# Shaping a nanobody against an Acinetobacter thioesterase domain

The target is a thioesterase domain-containing protein from Acinetobacter rudis. The site combines nonpolar strand surface with histidines and acidic loops, and the binder is a 118-residue nanobody.

Target sequence: MFDLKQLPPIHYFLHGHELNWDTKTRVLKVNYVATQAMCNPRGHIEGGMLCAMLDDTMGILAALNQAERPATTVNLHMDFYRPCQIGVVHCIASFRKEGRKILNLHSEAWQDEKMIASVDAAFLLL

Starting nanobody: QVQLVESGGGLVQPGGSLRLSCVASGFTSKTDDANWFRQAPGKEREFVAGVVFSIDFDYYADSVKGRFTVSRDDAKNTVYLQMNSLKPEDTGVYYCKRYWYDRIRFLWGQGTQVTVSS

The predicted pose of the binder on its target:
């Protein structure tokens, strides 16, 4: 049974906060903090750390599926558009399709009103 | 009307201290994040420090870690930047940035000048 008040440890490790679940639009928003510890040698946030933020957001959304069944990640495809900077990262996730066995999700990371990355993913309903 | 007003800047000698304030006023401000940025002459605005109120988490650029501390007074809707051991390279205009409750929109203050000079 999924509880929005008891999120996985990875959510808190990424400094997840201000979770917003819009039941009408079925859009989930979560903020994270990209910290200095997540940087590559050029001073930009590692792409894998940003991917973890989007995967966490999508994992929470997948758990909110209409069938109320557990879901597990099948694949993720991520595109990077801009470097992620230290500071707040705004993550948004939505369903592209809620099938009987497969959930197709889309998510986006935003900083300062610019999209910095996006992910398309498939989740299997268990 | 929502506003961010920075204060506390000034001229200080190397090794000195200043405390900046960022007061949010107006209609209900539902922000969970506040940041400090600075801009030196001829350079781009750069991140200095941040805080997330709901999880009591503060974080810093490496150049200021150990010297600067962010704090808050929720009753006054104010965020502070305590700057110790100031160096000439800390000179610039310091800006407060706070995000609106929809988490995409944000506000900048007008900035406060900090000058560190012998």
């Amino acid at each position: 049974m999924f509880d929005l008040k008891q999120l996985p440890p990875i959510h808190y490790f990424l400094h997840g906060h201000e979770l917003n679940w819009d039941t009408k639009t079925r859009v989930l928003k979560v903020n994270y903090v990209a910290t200095q510890a997540m940087c590559n040698p050029r001073g930009h946030i590692e792409g894998g750390m940003l991917c973890a933020m989007l995967d966490d957001t999508m994992g929470i959304l997948a758990a909110l599926n209409q069938a109320e069944r557990p879901a597990t990640t099948v694949n993720l495809h991520m595109d990077f558009y801009r470097p992620c900077q230290i500071g707040v990262v705004h993550c948004i996730a939505s369903f592209r399709k809620e099938g009987r066995k497969i959930l197709n999700l889309h998510s986006e990371a935003w900083q300062d009103e610019k999209m910095i990355a996006s992910v398309d993913a498939a989740f299997l309903l268990l | 009307q929502v506003q961010l007003v920075e204060s506390g800047g000034g001229l200080v000698q190397p090794g000195g201290s200043l405390r900046l304030s960022c007061v949010a006023s107006g209609f209900t401000s539902k922000t969970d994040d506040a940041n400090w940025f600075r801009q030196a002459p001829g350079k781009e605005r750069e991140f200095v420090a941040g805080v997330v109120f709901s999880i009591d988490f503060d974080y810093y650029a490496d150049s200021v870690k150990g010297r600067f501390t962010v704090s808050r007074d929720d009753a006054k809707n104010t965020v502070y930047l305590q700057m110790n051991s100031l160096k000439p390279e800390d000179t610039g205009v310091y800006y407060c940035k706070r995000y609106w409750y929809d988490r995409i929109r944000f506000l900048w203050g007008q900035g406060t000048q900090v000058t560190v000079s012998s």

Numbering runs sequentially along each chain, not by an antibody scheme. All structures and binding changes here are computed, not measured.

Initially, the binder's CDR1 loop meets target H17 and E18, CDR2 covers a patch around target H15, V33 and I86, and CDR3 reaches target E18, V88, H90, D112 and E113. Each step mutates the incumbent, the best design so far.

## CDR1 and CDR2 around the histidine loop

Step 1. Looking at D32A with F57T, the predicted binding verdict is strongly unfavorable. Binder D32 had contacted target H17 and E18, while binder F57 lay against target H15, V33 and T35. The mutant cannot be placed reliably on the target, so its contacts are unknown and neither mutation can be singled out. The starting design stays.

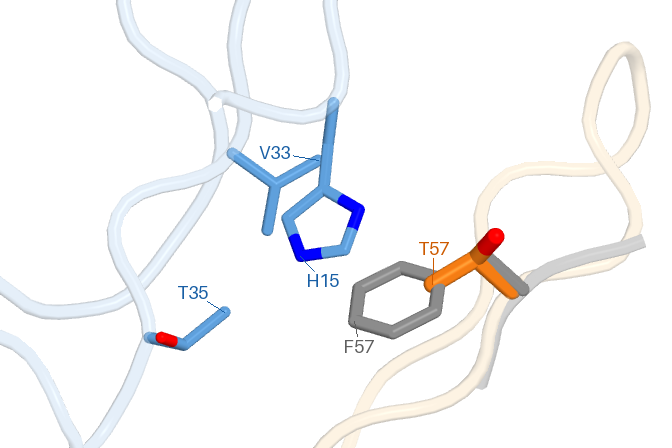
F57T beside target H15, V33 and T35, with the old side chain gray, the new one orange and target residues blue. Dashes in these pictures mark polar contacts in a single prediction; the description keeps to bonds found in a majority of the models.

Step 2. Here's what T31E does to this binder: it leaves predicted affinity about the same. The threonine only grazes target E18, and the glutamate finds no lasting partner, so little seems at stake. The mutation is not kept.

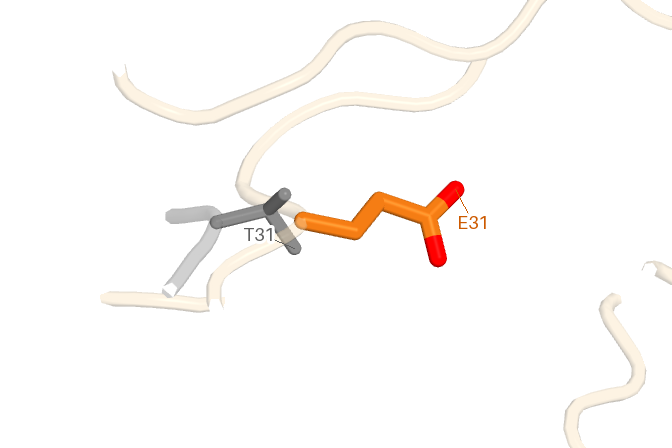
T31E, with no target residue near enough to draw.

## CDR3, CDR1 and the acidic loops

Step 3. Relative to the incumbent, I104P with F106Y makes the modelled interaction much stronger, and both carry forward. Binder F106 rested against target D112 and E113. The tyrosine hydrogen-bonds to target H90 and makes a backbone hydrogen bond to E113, while binder position 104 just brushes E113 before and after. Elsewhere, target H17 trades binder D33 for I55, and binder Y99 leaves target V88.

Tyrosine's hydroxyl suits a histidine partner, and proline may stiffen the loop, but their contributions cannot be separated.

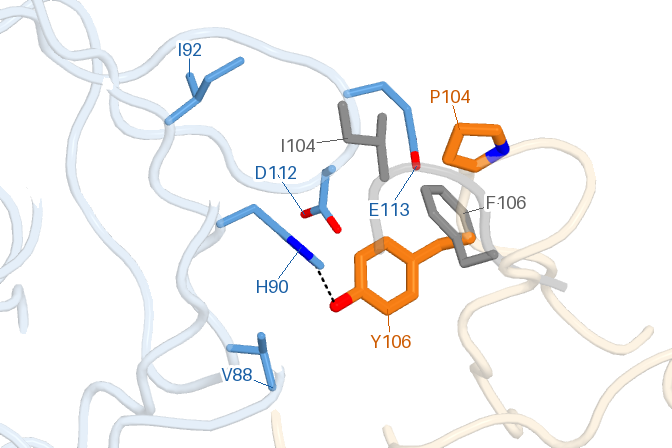
F106Y and I104P with target V88, H90, I92, D112 and E113.

Step 4. The computed binding call for K30R with R103S is a gain, and the pair joins the incumbent. Binder K30 had no stable contact, whereas R30 forms a salt bridge with target E18. Binder R103 has already lost its initial hold on E18, and serine makes no contact either. Binder Y106 also settles against target D112. Arginine's long reach and broad charged tip may explain the gain, though neither mutation is tested alone.

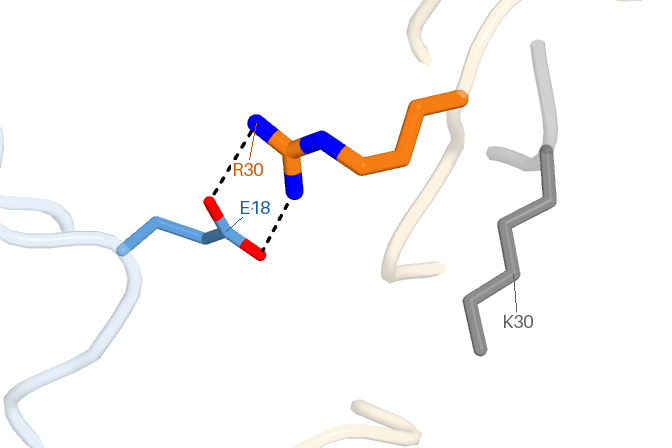
K30R beside target E18.

## Facing the target's valines

Step 5. Introduced into the incumbent, F57I produces a predicted loss in binding. The phenylalanine spans target H15, V33 and T35, but isoleucine reaches only H15. Being nonpolar is apparently not enough, as this patch seems to need the breadth of a ring. F57 stays.

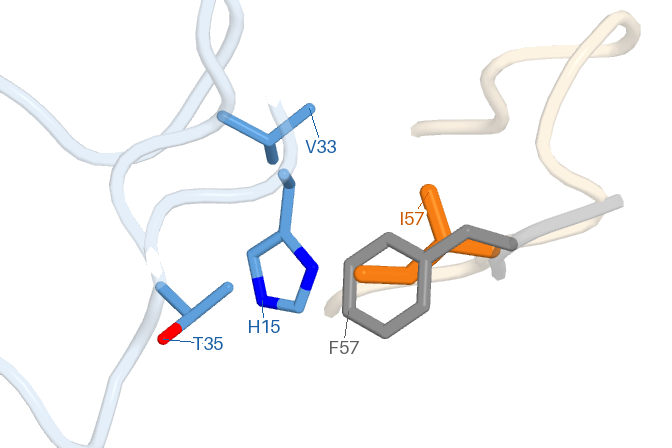
F57I with target H15, V33 and T35.

Step 6. For D33V, the modelled verdict is unfavorable, and the aspartate remains. Both side chains touch target V88, but their surroundings differ. Target E18 loses its bridge to binder R30 and its packing with D32, while binder Y101 moves its hydrogen bond from target N31 to H17. The cost may come from this rearrangement.

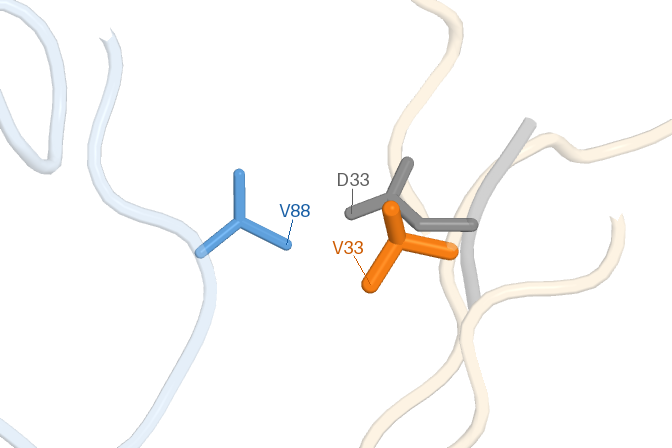
D33V beside target V88.

## The middle of CDR3

Step 7. Here's what W100D does: it raises predicted affinity, and it is carried forward. Neither residue holds a steady contact with the target, so the contacts do not explain the improvement.

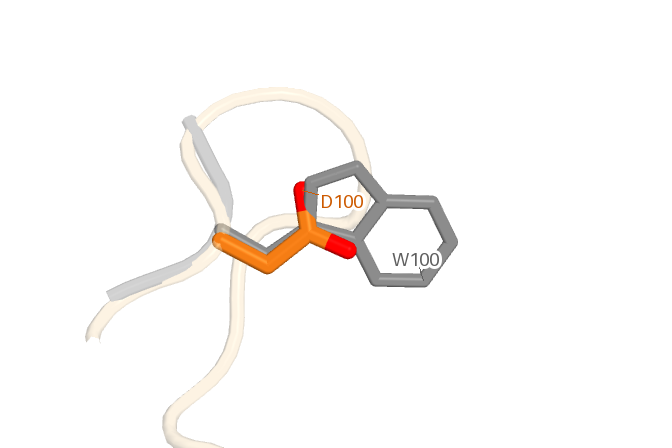
W100D, with no target residue within drawing distance.

Step 8. Compared with the incumbent, Y99E makes the computed interaction much weaker and is dropped. The tyrosine lies against target H90. Glutamate keeps that contact and adds a hydrogen bond, but binder Y106 stops packing against H90. An extra hydrogen bond seems a poor trade for aromatic rings around this histidine.

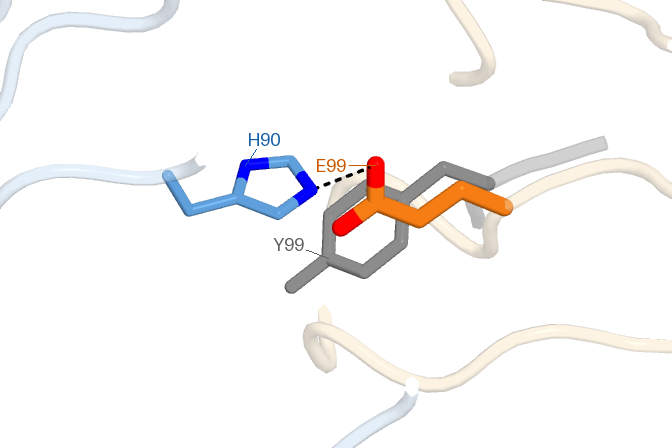
Y99E beside target H90.

Step 9. The predicted call for Y101L is a large loss, so the tyrosine stays. Binder Y101 leans on target E18 and hydrogen-bonds to target N31. Leucine preserves the E18 contact but has no hydroxyl to offer the asparagine, which suggests that the ring's polar tip matters.

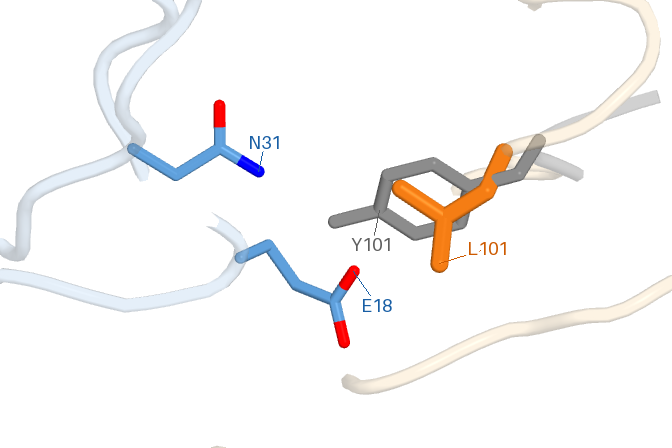
Y101L with target E18 and N31.

Step 10. Added to the incumbent, Y99E with D102K produces a large loss in modelled binding and is discarded. Binder E99 hydrogen-bonds to target H90 in place of the tyrosine's packing, and position 102 has no lasting contact either way.

Binder D33 and R105 gain contacts with target V88 and E113, respectively. However, the binder loses R30's bridge to E18, Y101's bond to N31 and Y106's packing against H90. Y99E is costly alone, so D102K need not be responsible.

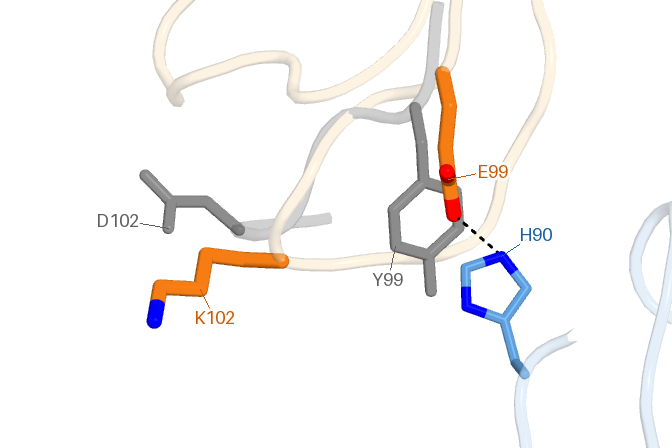
Y99E and D102K, shown with target H90.

Step 11. Looking at Y99E with Y101L, the computed verdict is strongly unfavorable, and neither is kept. Glutamate again touches and hydrogen-bonds to target H90, while leucine loses the bond to target N31 and scarcely reaches E18. Binder Y106 gives up its H90 packing and its backbone bond to target E113. Neither mutation rescues the other.

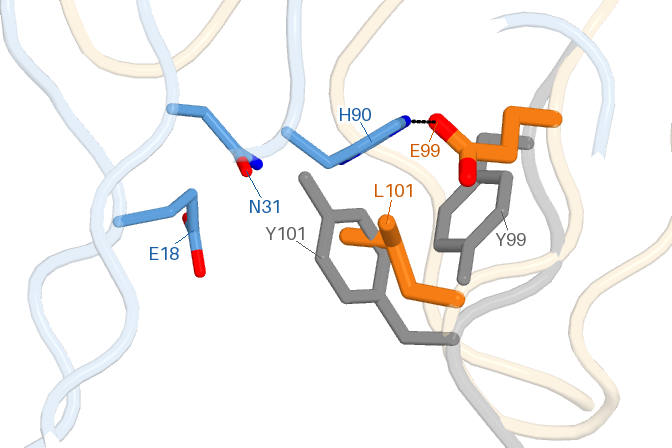
Y99E and Y101L with target E18, N31 and H90.

## CDR1 and CDR3 across the strands

Step 12. Here's what D33Y does to the incumbent: it lowers expected affinity and is set aside. Where aspartate now only skims target V88, tyrosine packs against it and hydrogen-bonds to target H90. Binder Y106 loses both its bond and its packing with H90, bonding instead to the backbone of target D112. The new ring appears to displace a useful neighbor.

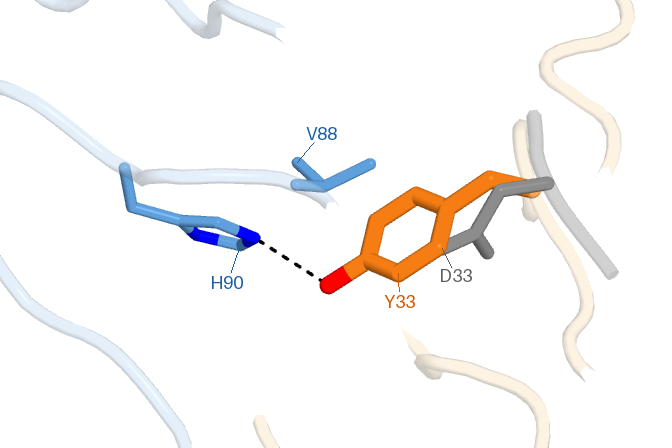
D33Y with target V88 and H90.

Step 13. Relative to the incumbent, A34M with Y101L makes the predicted interaction much weaker, and both are dropped. Binder position 34 has no steady target contact as either residue. Leucine again keeps target E18 and loses N31, and the result resembles that of Y101L alone.

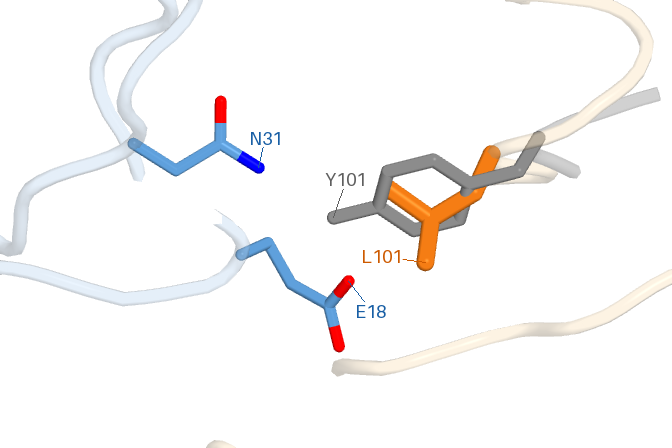
Y101L beside target E18 and N31.

Step 14. The modelled call for K97R with Y101K is a large loss, leaving the incumbent in place. Binder position 97 bridges to target D112 with either side chain. Binder K101 trades the tyrosine's packing and N31 bond for a salt bridge to target E18, while binder R30 loses its own bridge and Y106 its packing against target H90. The lysine may simply compete for an acid that already has a partner.

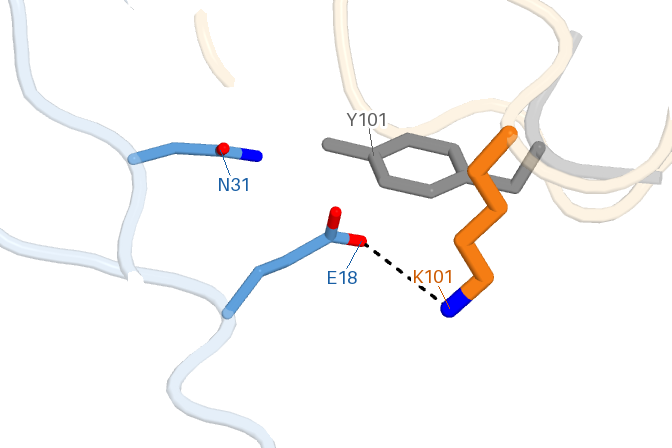
Y101K with target E18 and N31.

Step 15. Introduced together, T31D and Y101L produce a loss in computed binding and are not retained. Binder position 31 has no stable contact before or after. Leucine holds neither target E18 nor N31, though binder D33 gains contact with target V88. The loss is milder than with Y101L alone, for reasons the contacts leave unclear.

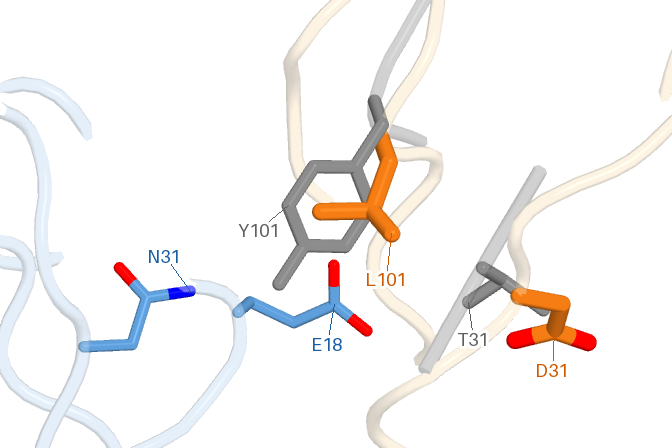
Y101L and T31D, shown with target E18 and N31.

Step 16. For D33A, the predicted verdict is strongly unfavorable, so D33 stays. Both residues merely graze target V88, and the contacts offer no explanation. Since valine, tyrosine and alanine all fare worse, the aspartate may help organize the binder's own loops.

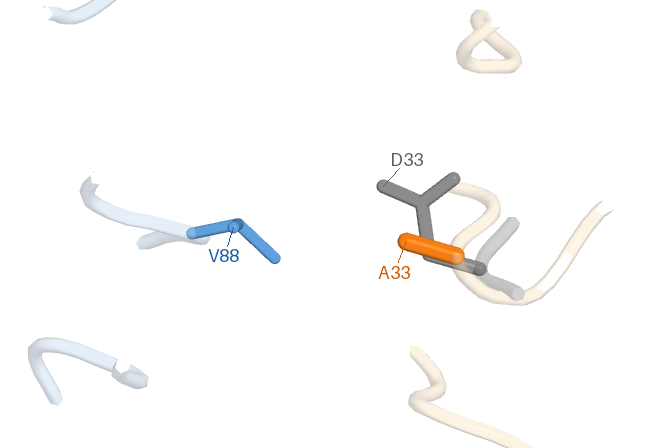
D33A beside target V88.

## Around target H17 and E18

Step 17. Here's what S29V with Y101L does: it lowers modelled affinity, and the incumbent stands. Neither residue at binder position 29 engages the target, and leucine loses the tyrosine's contacts with target E18 and N31. Binder R30 and D32 also let go of E18, and binder D62 leaves target Q36, while binder D33 gains target V88. These changes do not explain why the penalty is smaller than for Y101L alone.

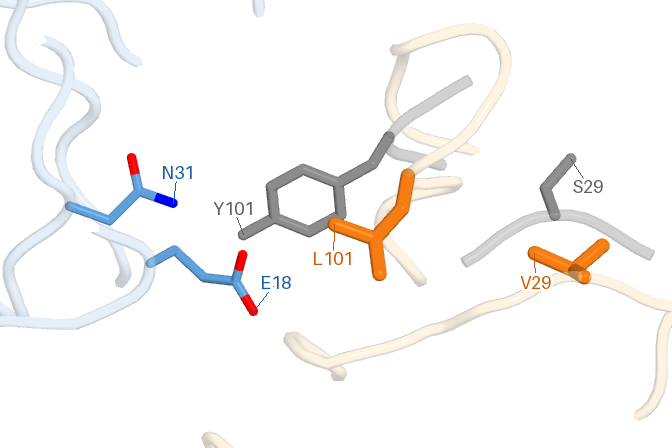
Y101L and S29V, shown with target E18 and N31.

Step 18. Against the incumbent, S54P makes the predicted interaction much weaker and is rejected. Serine lightly touches target H17 and E18. Proline presses against E18 and binder D33 gains target V88, but binder I55 loses H17 and binder Y101 loses E18. Proline's restricted backbone may reshape CDR2 at its neighbors' expense.

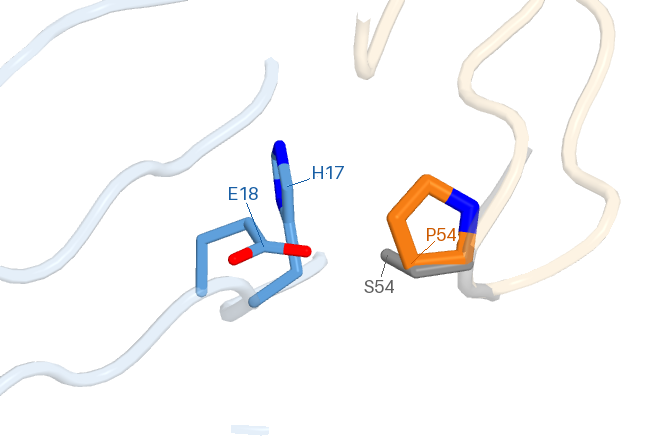
S54P with target H17 and E18.

## The interface as a whole

The best design is the incumbent from step 7, carrying K30R, W100D, R103S, I104P and F106Y. Its predicted binding is far better than the starting design's, and its interface is modelled with confidence.

Final sequence: QVQLVESGGGLVQPGGSLRLSCVASGFTSRTDDANWFRQAPGKEREFVAGVVFSIDFDYYADSVKGRFTVSRDDAKNTVYLQMNSLKPEDTGVYYCKRYDYDSPRYLWGQGTQVTVSS

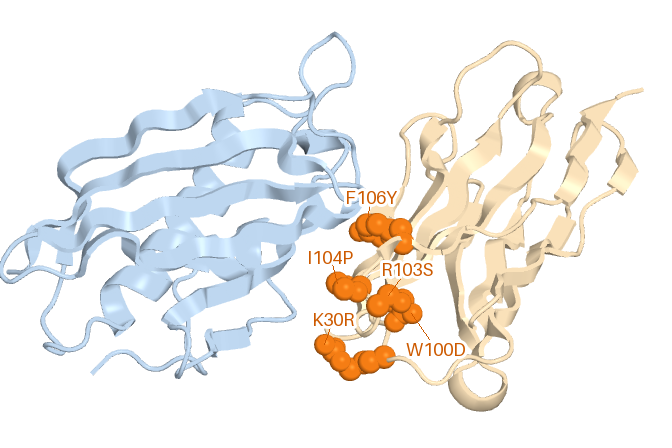
The final complex, with the target pale blue, the binder pale orange and side chains that differ from the start as orange spheres.

The predictions favor aromatic rings at the heart of this interface. Binder F57 covers target H15, V33 and T35, with binder F47, V52, I55 and Y59 supplying further, untested packing. In CDR3, tyrosines are preferred: Y99 and Y106 against target H90, and Y101 between target E18 and N31. Positive side chains at binder positions 30 and 97 pair with target E18 and D112, although R30, like Y106, is only shown to help as part of a double mutation.

The predictions also favor aspartate at binder positions 33 and 100, despite little direct contact. They disfavor replacing the rings at 57, 99 or 101 with nonaromatic side chains, putting proline at 54, and adding a contact to target H90 or E18 that displaces an existing one.